A binder for this site on bacterial AMP nucleosidase has to cover a largely helical surface where aromatic and aliphatic side chains lie among serines, threonines and asparagines. The chemical problem is to bury the greasy parts without stranding the polar groups away from water or a hydrogen-bonding partner.

The target sequence was: MEKIVTIFGGAKCREESEEYGQALRLGRLFAERGYTICTGGYLGVMEGASRGAHERGGRVLGITMNQFKSEPNRFLTEKVASAHFYERLQNLIERSAGFVALRGGAGTVTELSLVWNKLQTKVIEPRPLVLLGDFWRRVVQSFQENLVVSEQDVSLLNFVDTPEEAVRIITERVEGKNV

The starting design was a 74-residue minibinder: SSLLSILENDSLSEEERVFLFFFMFNTALHRAKNGEDGITFDDLRDFVKEARELQDSDDFNMVLDVMDEMLDAQ

Predicted complex (target, then binder):
Amino acid sequence: MEKIVTIFGGAKCREESEEYGQALRLGRLFAERGYTICTGGYLGVMEGASRGAHERGGRVLGITMNQFKSEPNRFLTEKVASAHFYERLQNLIERSAGFVALRGGAGTVTELSLVWNKLQTKVIEPRPLVLLGDFWRRVVQSFQENLVVSEQDVSLLNFVDTPEEAVRIITERVEGKNV
Amino acid sequence: SSLLSILENDSLSEEERVFLFFFMFNTALHRAKNGEDGITFDDLRDFVKEARELQDSDDFNMVLDVMDEMLDAQ
């Protein structure tokens, strides 16, 4: 498996936000370990992670969308354009050895939900899925309390509070498997 | 419970409803692809159509558009 990590997160967070700072740190740390950063290629968390990796000379892959009028962020080293939303989601997931999700809106939860479901149904081989930030624990706890989500399904998720912990989980799983 | 009951669960935030609805939709789609449980792609198209009628969130409608694209790819 090529050393690619996909980072999901909100597109509207400002550079001063906690999410942007965490994304920047993730990008730096992954690039320092030789990982390619993969995102949707636009703003917010996507830009922060792209910038952090770019600053360390890392490869930055953006999975862009032909229908969007916005320009991809200036830190991408490589682009793959998608014609449809589902194609973009497939490209974000299928290339990656692991995933980190930061706080975001409907687009981020859609991406996270798809990866989690693919792992649960075994449509993709086991890969680490890391949820960074306290709000993910509350979201998943709400599902466990109100909806039919098994403890085995929840065990597929790795909850962390820091970029360093996220990087450790991804790299130990990916490099421990002789990537 | 049914996929549509998730949309009516007032104890969940919109993000929580989107997350779970999309997760359950993908499970149902996987079963339909494999011929399991008697669920058909047309059943799922009907669920998406009804989900549009039960809410008017632009963000949720974008997720429903993704679901239509997934069904069209079958």
């Amino acid at each position: 498996m090529e050393k690619i990590v996909t980072i999901f997160g909100g597109a509207k967070c400002r550079e001063e936000s906690e999410e942007y700072g965490q994304a920047l740190r993730l990008g730096r740390l992954f690039a320092e370990r030789g990982y390619t950063i993969c995102t949707g290629g636009y703003l917010g968390v996507m830009e922060g992670a792209s910038r952090g990796a770019h600053e360390r000379g890392g490869r930055v892959l953006g999975i862009t969308m032909n229908q969007f009028k916005s320009e991809p962020n200036r830190f991408l080293t490589e682009k793959v354009a998608s014609a449809h939303f589902y194609e973009r989601l497939q490209n974000l997931i299928e290339r990656s050895a692991g995933f980190v999700a930061l706080r975001g809106g409907a687009g981020t939860v859609t991406e996270l939900s798809l990866v989690w479901n693919k792992l649960q149904t075994k449509v993709i081989e086991p890969r680490p899925l890391v949820l960074l930030g306290d709000f993910w624990r509350r979201v998943v706890q709400s599902f466990q309390e109100n909806l039919v989500v098994s403890e085995q399904d929840v065990s597929l998720l790795n909850f962390v509070d820091t970029p360093e912990e996220a990087v450790r989980i991804i790299t130990e799983r990916v490099e421990g498997k002789n990537v | 419970s049914s996929l549509l009951s998730i949309l009516e669960n007032d104890s969940l935030s919109e993000e929580e409803r989107v997350f779970l609805f999309f997760f359950m939709f993908n499970t149902a789609l996987h079963r339909a692809k494999n011929g399991e449980d008697g669920i058909t792609f047309d059943d799922l198209r009907d669920f998406v159509k009804e989900a549009r009628e039960l809410q008017d969130s632009d963000d949720f409608n974008m997720v429903l558009d993704v679901m239509d694209e997934m069904l069209d790819a079958q």

All structures and binding effects described here were computed, not measured.

In the starting model, the binder's second helix laid F19, F22 and F23 against the target helix that carries V109, S113 and W116. Its fourth helix set V66, E69 and M70 against target F85 and Y86. Each mutant was made from, and compared with, the best design so far, called the template.

The mutant E15→V/F19→H/F22→Q/E69→Y was computed to be strongly unfavorable. Binder F19 had sat among target V109, L112, S113, W116, V139 and F143, while F22 had covered target T110, S113 and L114. Polar replacements probably suited these surfaces poorly, but the mutant could not be placed reliably on the target, and no single mutation could be blamed.

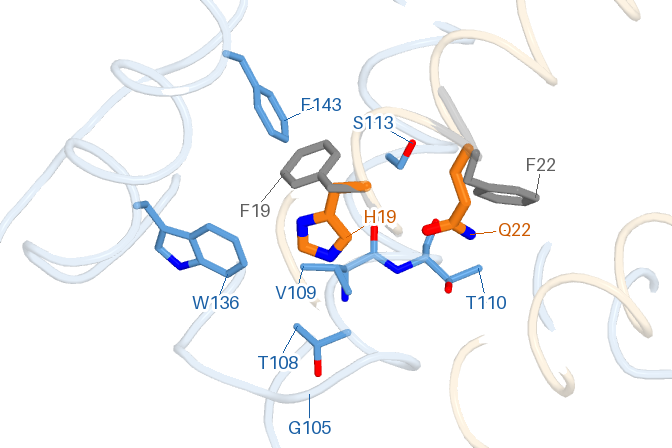
Binder F19→H/F22→Q is overlaid on the template's pose near target V109, T110, S113 and F143, with old side chains gray, new ones orange and target residues blue. The close-ups each come from a single predicted structure, whose polar contacts are dashed; some don't hold up in repeat predictions, and the text doesn't count them.

With F22→W/H30→G, the design was expected to be a much weaker binder, and its position on the target was uncertain. Tryptophan may have been too bulky for the place binder F22 held against target T110 and L114. Glycine, meanwhile, removed the side chain that had rested on target T121 and could have loosened the helix.

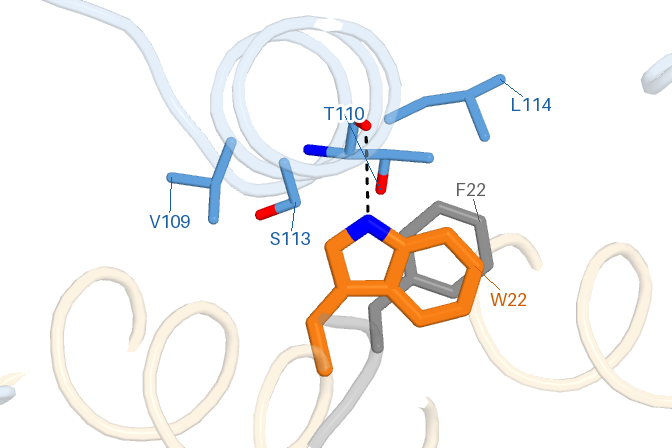
Binder F22→W is shown beside target V109, T110, S113 and L114.

F23→L/E69→T was computed to be highly unfavorable. In the template, binder F23 lay against target W116, N117 and Q120, and binder E69 hydrogen-bonded to the backbone of target F85 and Y86. Leucine lacks the flat ring and threonine lacks glutamate's reach, so both patches may have suffered, although there was no dependable complex to inspect.

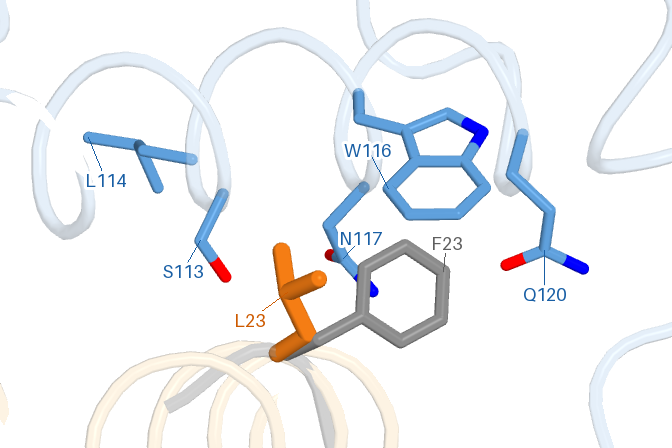
Binder F23→L is superimposed on the template's pose beside target W116, N117 and Q120.

Introducing V18→F/D59→E gave what was expected to be a weaker binder. Binder V18 had only grazed target A106, V109 and T110, and binder D59 had leaned on the same A106. Both replacements were larger, so crowding was plausible, but the binding geometry remained unresolved.

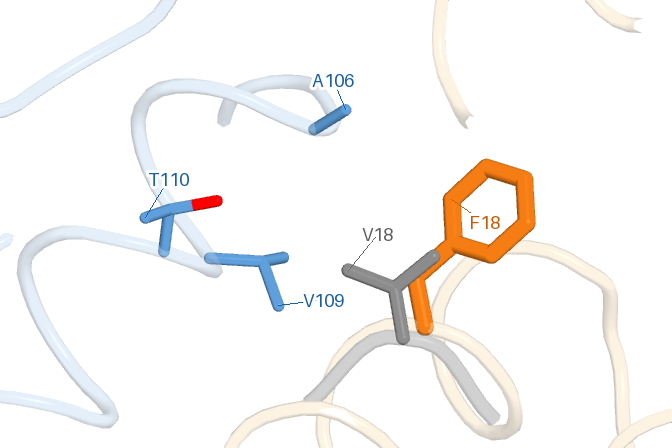
Binder V18→F appears with target A106, V109 and T110.

The pair N9→F/F19→Y was computed to be very unfavorable and yielded no trustworthy arrangement of the two chains. Binder N9, in a loop, had scarcely reached target N146, whereas F19 was surrounded by mostly nonpolar target side chains. Burying a tyrosine hydroxyl there could have been costly, though its effect could not be separated from the loop change.

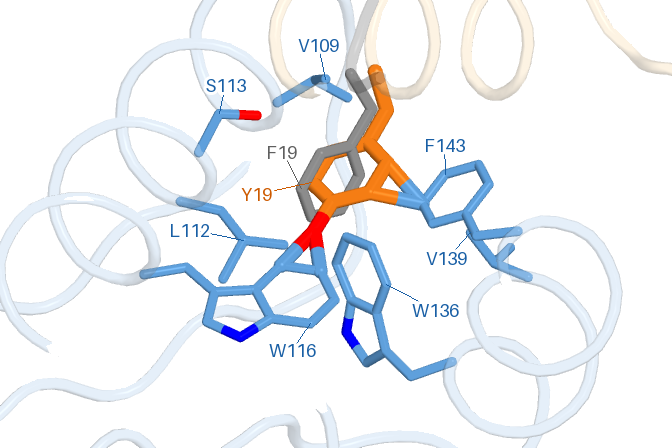
Binder F19→Y is drawn among target V109, L112, W116, V139 and F143.

N9→D/E15→Q/E16→A/E69→D was expected to make a far weaker binder. Alanine could not keep the hydrogen bond from binder E16 to target S142, and aspartate at binder position 69 may have fallen short of the backbone of target F85 and Y86. Without a credible model of the complex, these remained possible explanations only.

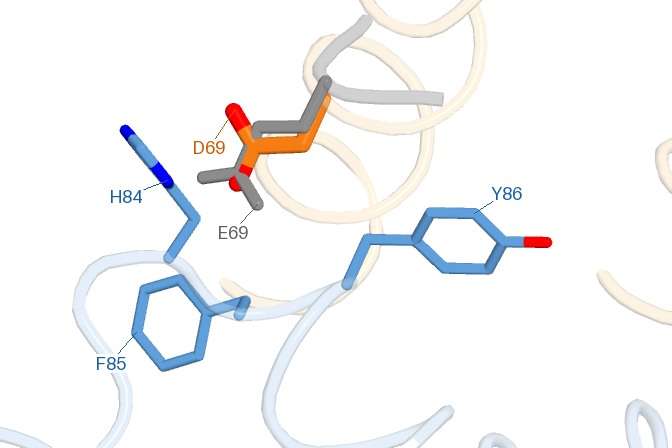
Binder E69→D is shown next to target H84, F85 and Y86.

The mutant E15→L/L20→A was computed to be strongly favorable, and it became the template. Where binder E15 had merely brushed target V109, leucine settled against G105, A106 and V109, a patch with no charged side chain to complement a carboxylate. Binder L20 had contacted target F143 and L147, and the smaller alanine met F143 and V148.

Nearby, binder L12 gained contact with target S142 and binder M24 with target V148, while binder F23 exchanged target Q120 for V149. Adding a hydrophobic side chain at one position and trimming another perhaps let the helix seat better, but neither mutation was tested alone.

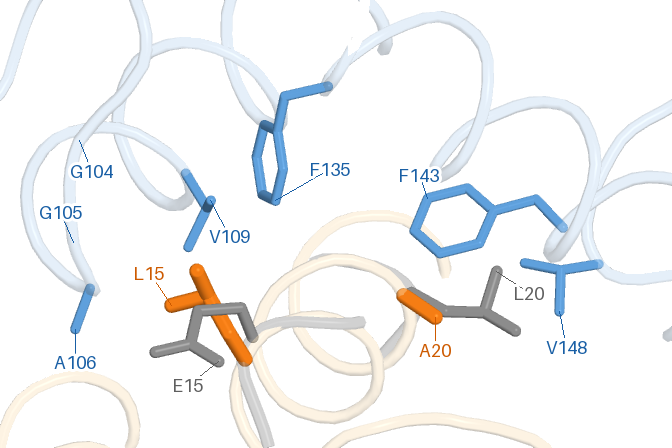
Binder E15→L/L20→A is shown with target G105, A106, V109, F143 and V148.

On this template, N9→G/L15→F/E16→D/M62→V was computed to be heavily unfavorable. Binder N9 had by now formed a hydrogen bond to target N146, E16 lay on target V139 and F143, and M62 touched target A106. The mutant removed or shortened these side chains while enlarging the one beside target G105 and V109. It had no convincing placement, leaving the cause open.

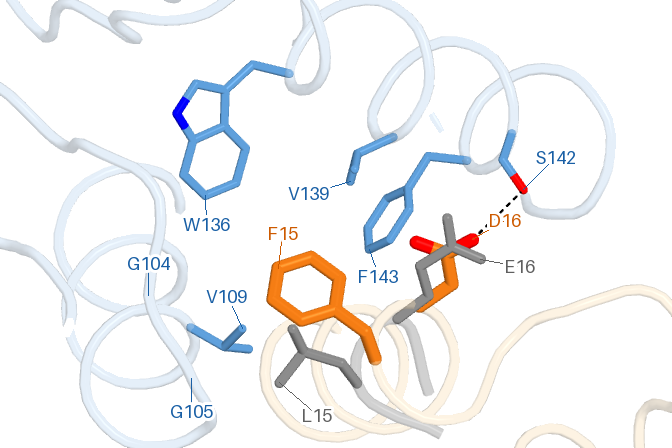
Binder L15→F/E16→D appears near target G105, V109, V139, S142 and F143.

The single mutation F47→I was expected to give a stronger binder and was carried forward. Neither side chain at this position in the binder's third helix made persistent contact with the target. Elsewhere, binder M62 picked up target F85, and binder V66 regained its starting contact with target L89. The effect was presumably indirect, perhaps through internal repacking that adjusted the fourth helix.

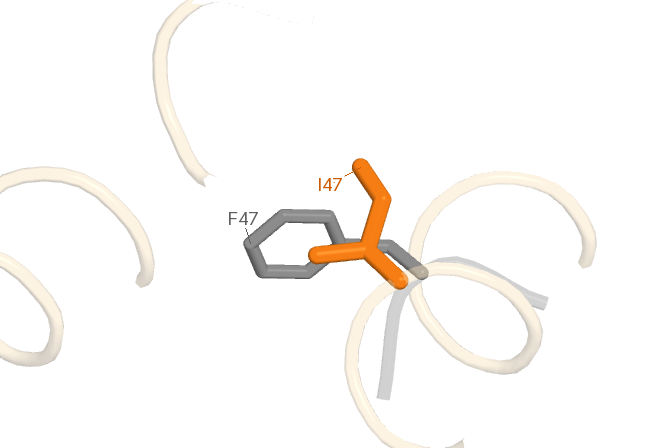
Binder F47→I is shown with no target residue close enough to draw.

M70→Q was computed to be roughly neutral, so the template kept methionine. Glutamine lay against target Y86 just as methionine had, suggesting that an uncharged polar side chain of similar length could serve there.

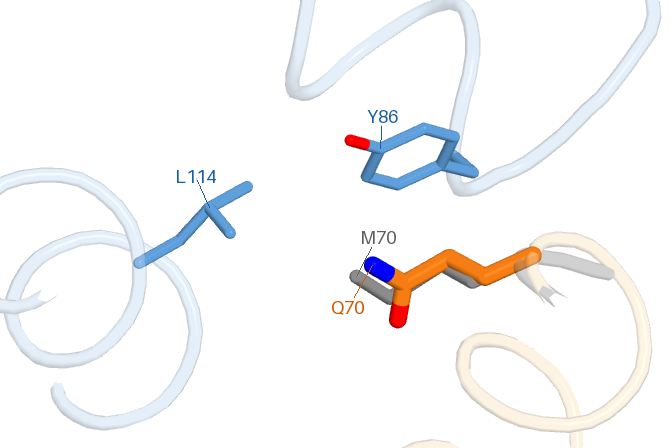
Binder M70→Q is drawn with target Y86 and L114.

A design bearing L15→F/E69→L was expected to be a weaker binder. The new phenylalanine kept target G105 and V109 and extended to F135 and W136. Leucine at binder position 69 touched target Y86 but gave up the contacts with H84 and F85 and the hydrogen bonds to the target backbone. Binder V63 also gained target T110, while binder V66 lost target L89. The missing hydrogen bonds may have outweighed the extra aromatic contact, though the larger ring could itself have been a liability.

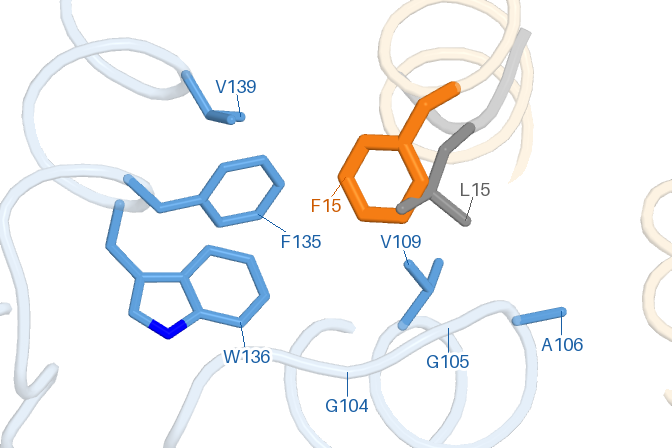
Binder L15→F is shown among target G105, V109, F135 and W136.

F19→Y/F23→N/T27→N/E69→V was computed to be unfavorable by a wide margin. The tyrosine kept target S113, W116 and F143 but left V109, L112, W136 and V139 for L147 and V149, as though the hydroxyl could not be accommodated in the original seat. Both new asparagines hydrogen-bonded to target N117, as their predecessors had, but the packing of binder F23 on target W116 was gone. Valine touched target H84 and Y86 without glutamate's hydrogen bonds, and binder A20 lost target F143. Any of these changes could have contributed.

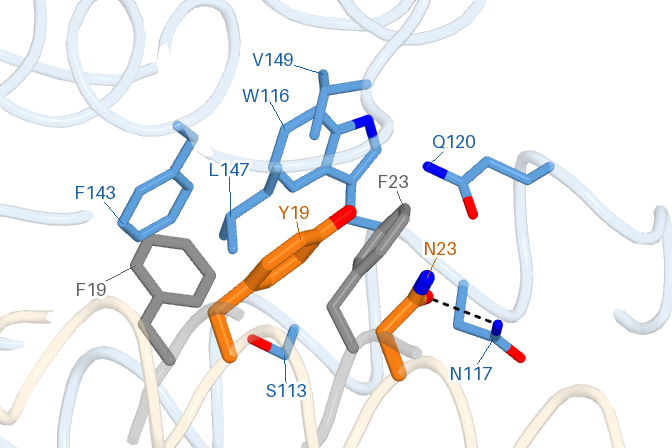
Binder F19→Y/F23→N appears with target S113, W116, N117, F143, L147 and V149.

With M70→E alone, the design was expected to be a weaker binder. Contact with target Y86 persisted, and since the similarly shaped glutamine had been tolerated, the negative charge was the likely problem, perhaps because it adjoined binder E69. Distant contacts shifted too, including loss of the hydrogen bond from binder N9 to target N146, so the cause may not have been purely local.

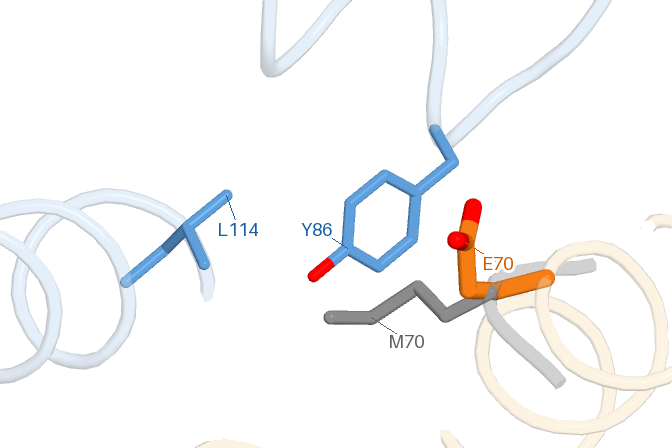
Binder M70→E is shown beside target Y86 and L114.

The combination I6→V/S11→K/S57→T/M70→Q was computed to be favorable and became the template. Binder S11 had only skimmed target S142 and N146, whereas the longer lysine rested on N146. Binder position 6 stayed marginal, position 57 made no lasting contact, and Q70 remained on target Y86. Binder L12 moved from target N146 to L147 and binder F23 recovered target Q120, although binder N9 lost its hydrogen bond and binder A20 left target V148. A better fit around the lysine's loop was plausible, but the credit belonged to the set.

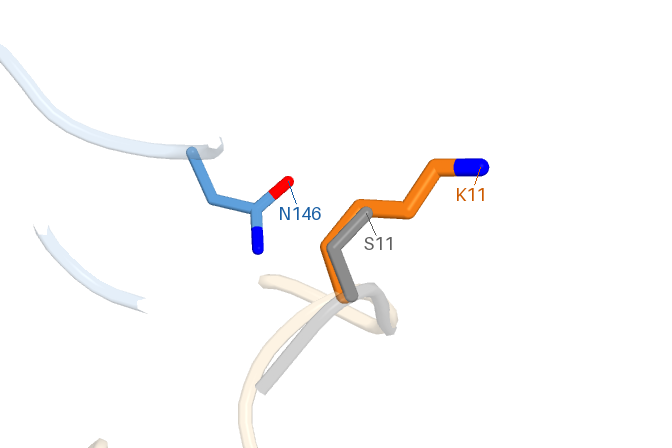
Binder S11→K is drawn next to target N146.

A20→E/T27→W was expected to produce a much weaker binder, with no well-defined position on the target. Binder A20 had faced target F143, an unpromising neighbor for a carboxylate, and binder T27 had hydrogen-bonded to target N117, where an indole may not have fitted. Either change could have been responsible.

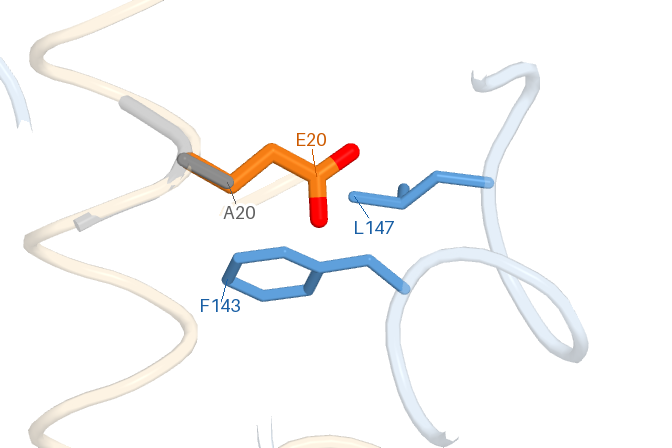
Binder A20→E is laid onto the template's pose near target F143 and L147.

The best design therefore carried I6→V/S11→K/E15→L/L20→A/F47→I/S57→T/M70→Q. It was expected to be a far stronger binder than the starting design, and its interface was predicted with confidence.

Its sequence was: SSLLSVLENDKLSELERVFAFFFMFNTALHRAKNGEDGITFDDLRDIVKEARELQDTDDFNMVLDVMDEQLDAQ

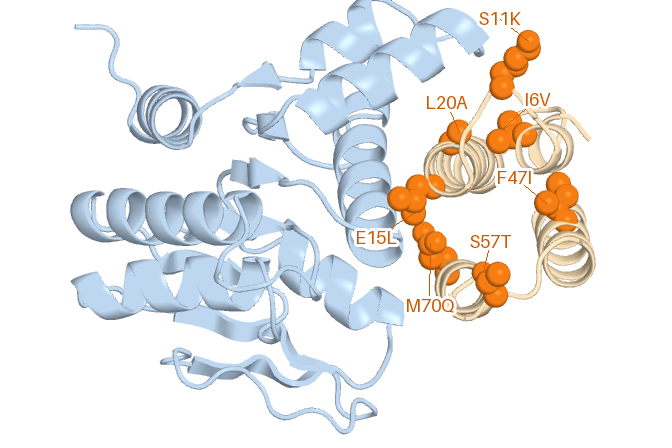
The whole final complex is shown with the target pale blue, the binder pale orange and the side chains that differ from the start as orange spheres.

For this target, the predictions favored a hydrophobic helical face with carefully graded side chains. On the binder, that meant leucine at 15 against target G105, A106 and V109, phenylalanine at 19 among target L112, W116, V139 and F143, and a small alanine at 20 beside target F143. Phenylalanines at 22 and 23 covered target T110 and L114, and W116 and Q120, respectively. Around this face, the preferred design kept hydrogen bonds from binder E16 to target S142, from binder T27 to target N117, and from binder E69 to the backbone of target F85 and Y86, whose side chains met binder V66. Isoleucine at binder position 47 helped from outside the interface, and position 70 accepted methionine or glutamine.

The clearest single thing to avoid was a negative charge at binder position 70. The predictions also disfavored designs that replaced the interface phenylalanines or E69, shortened E16, put a larger aromatic at 15, 18 or 27, or placed a charge at 20, although those warnings all came from mutants with several changes at once.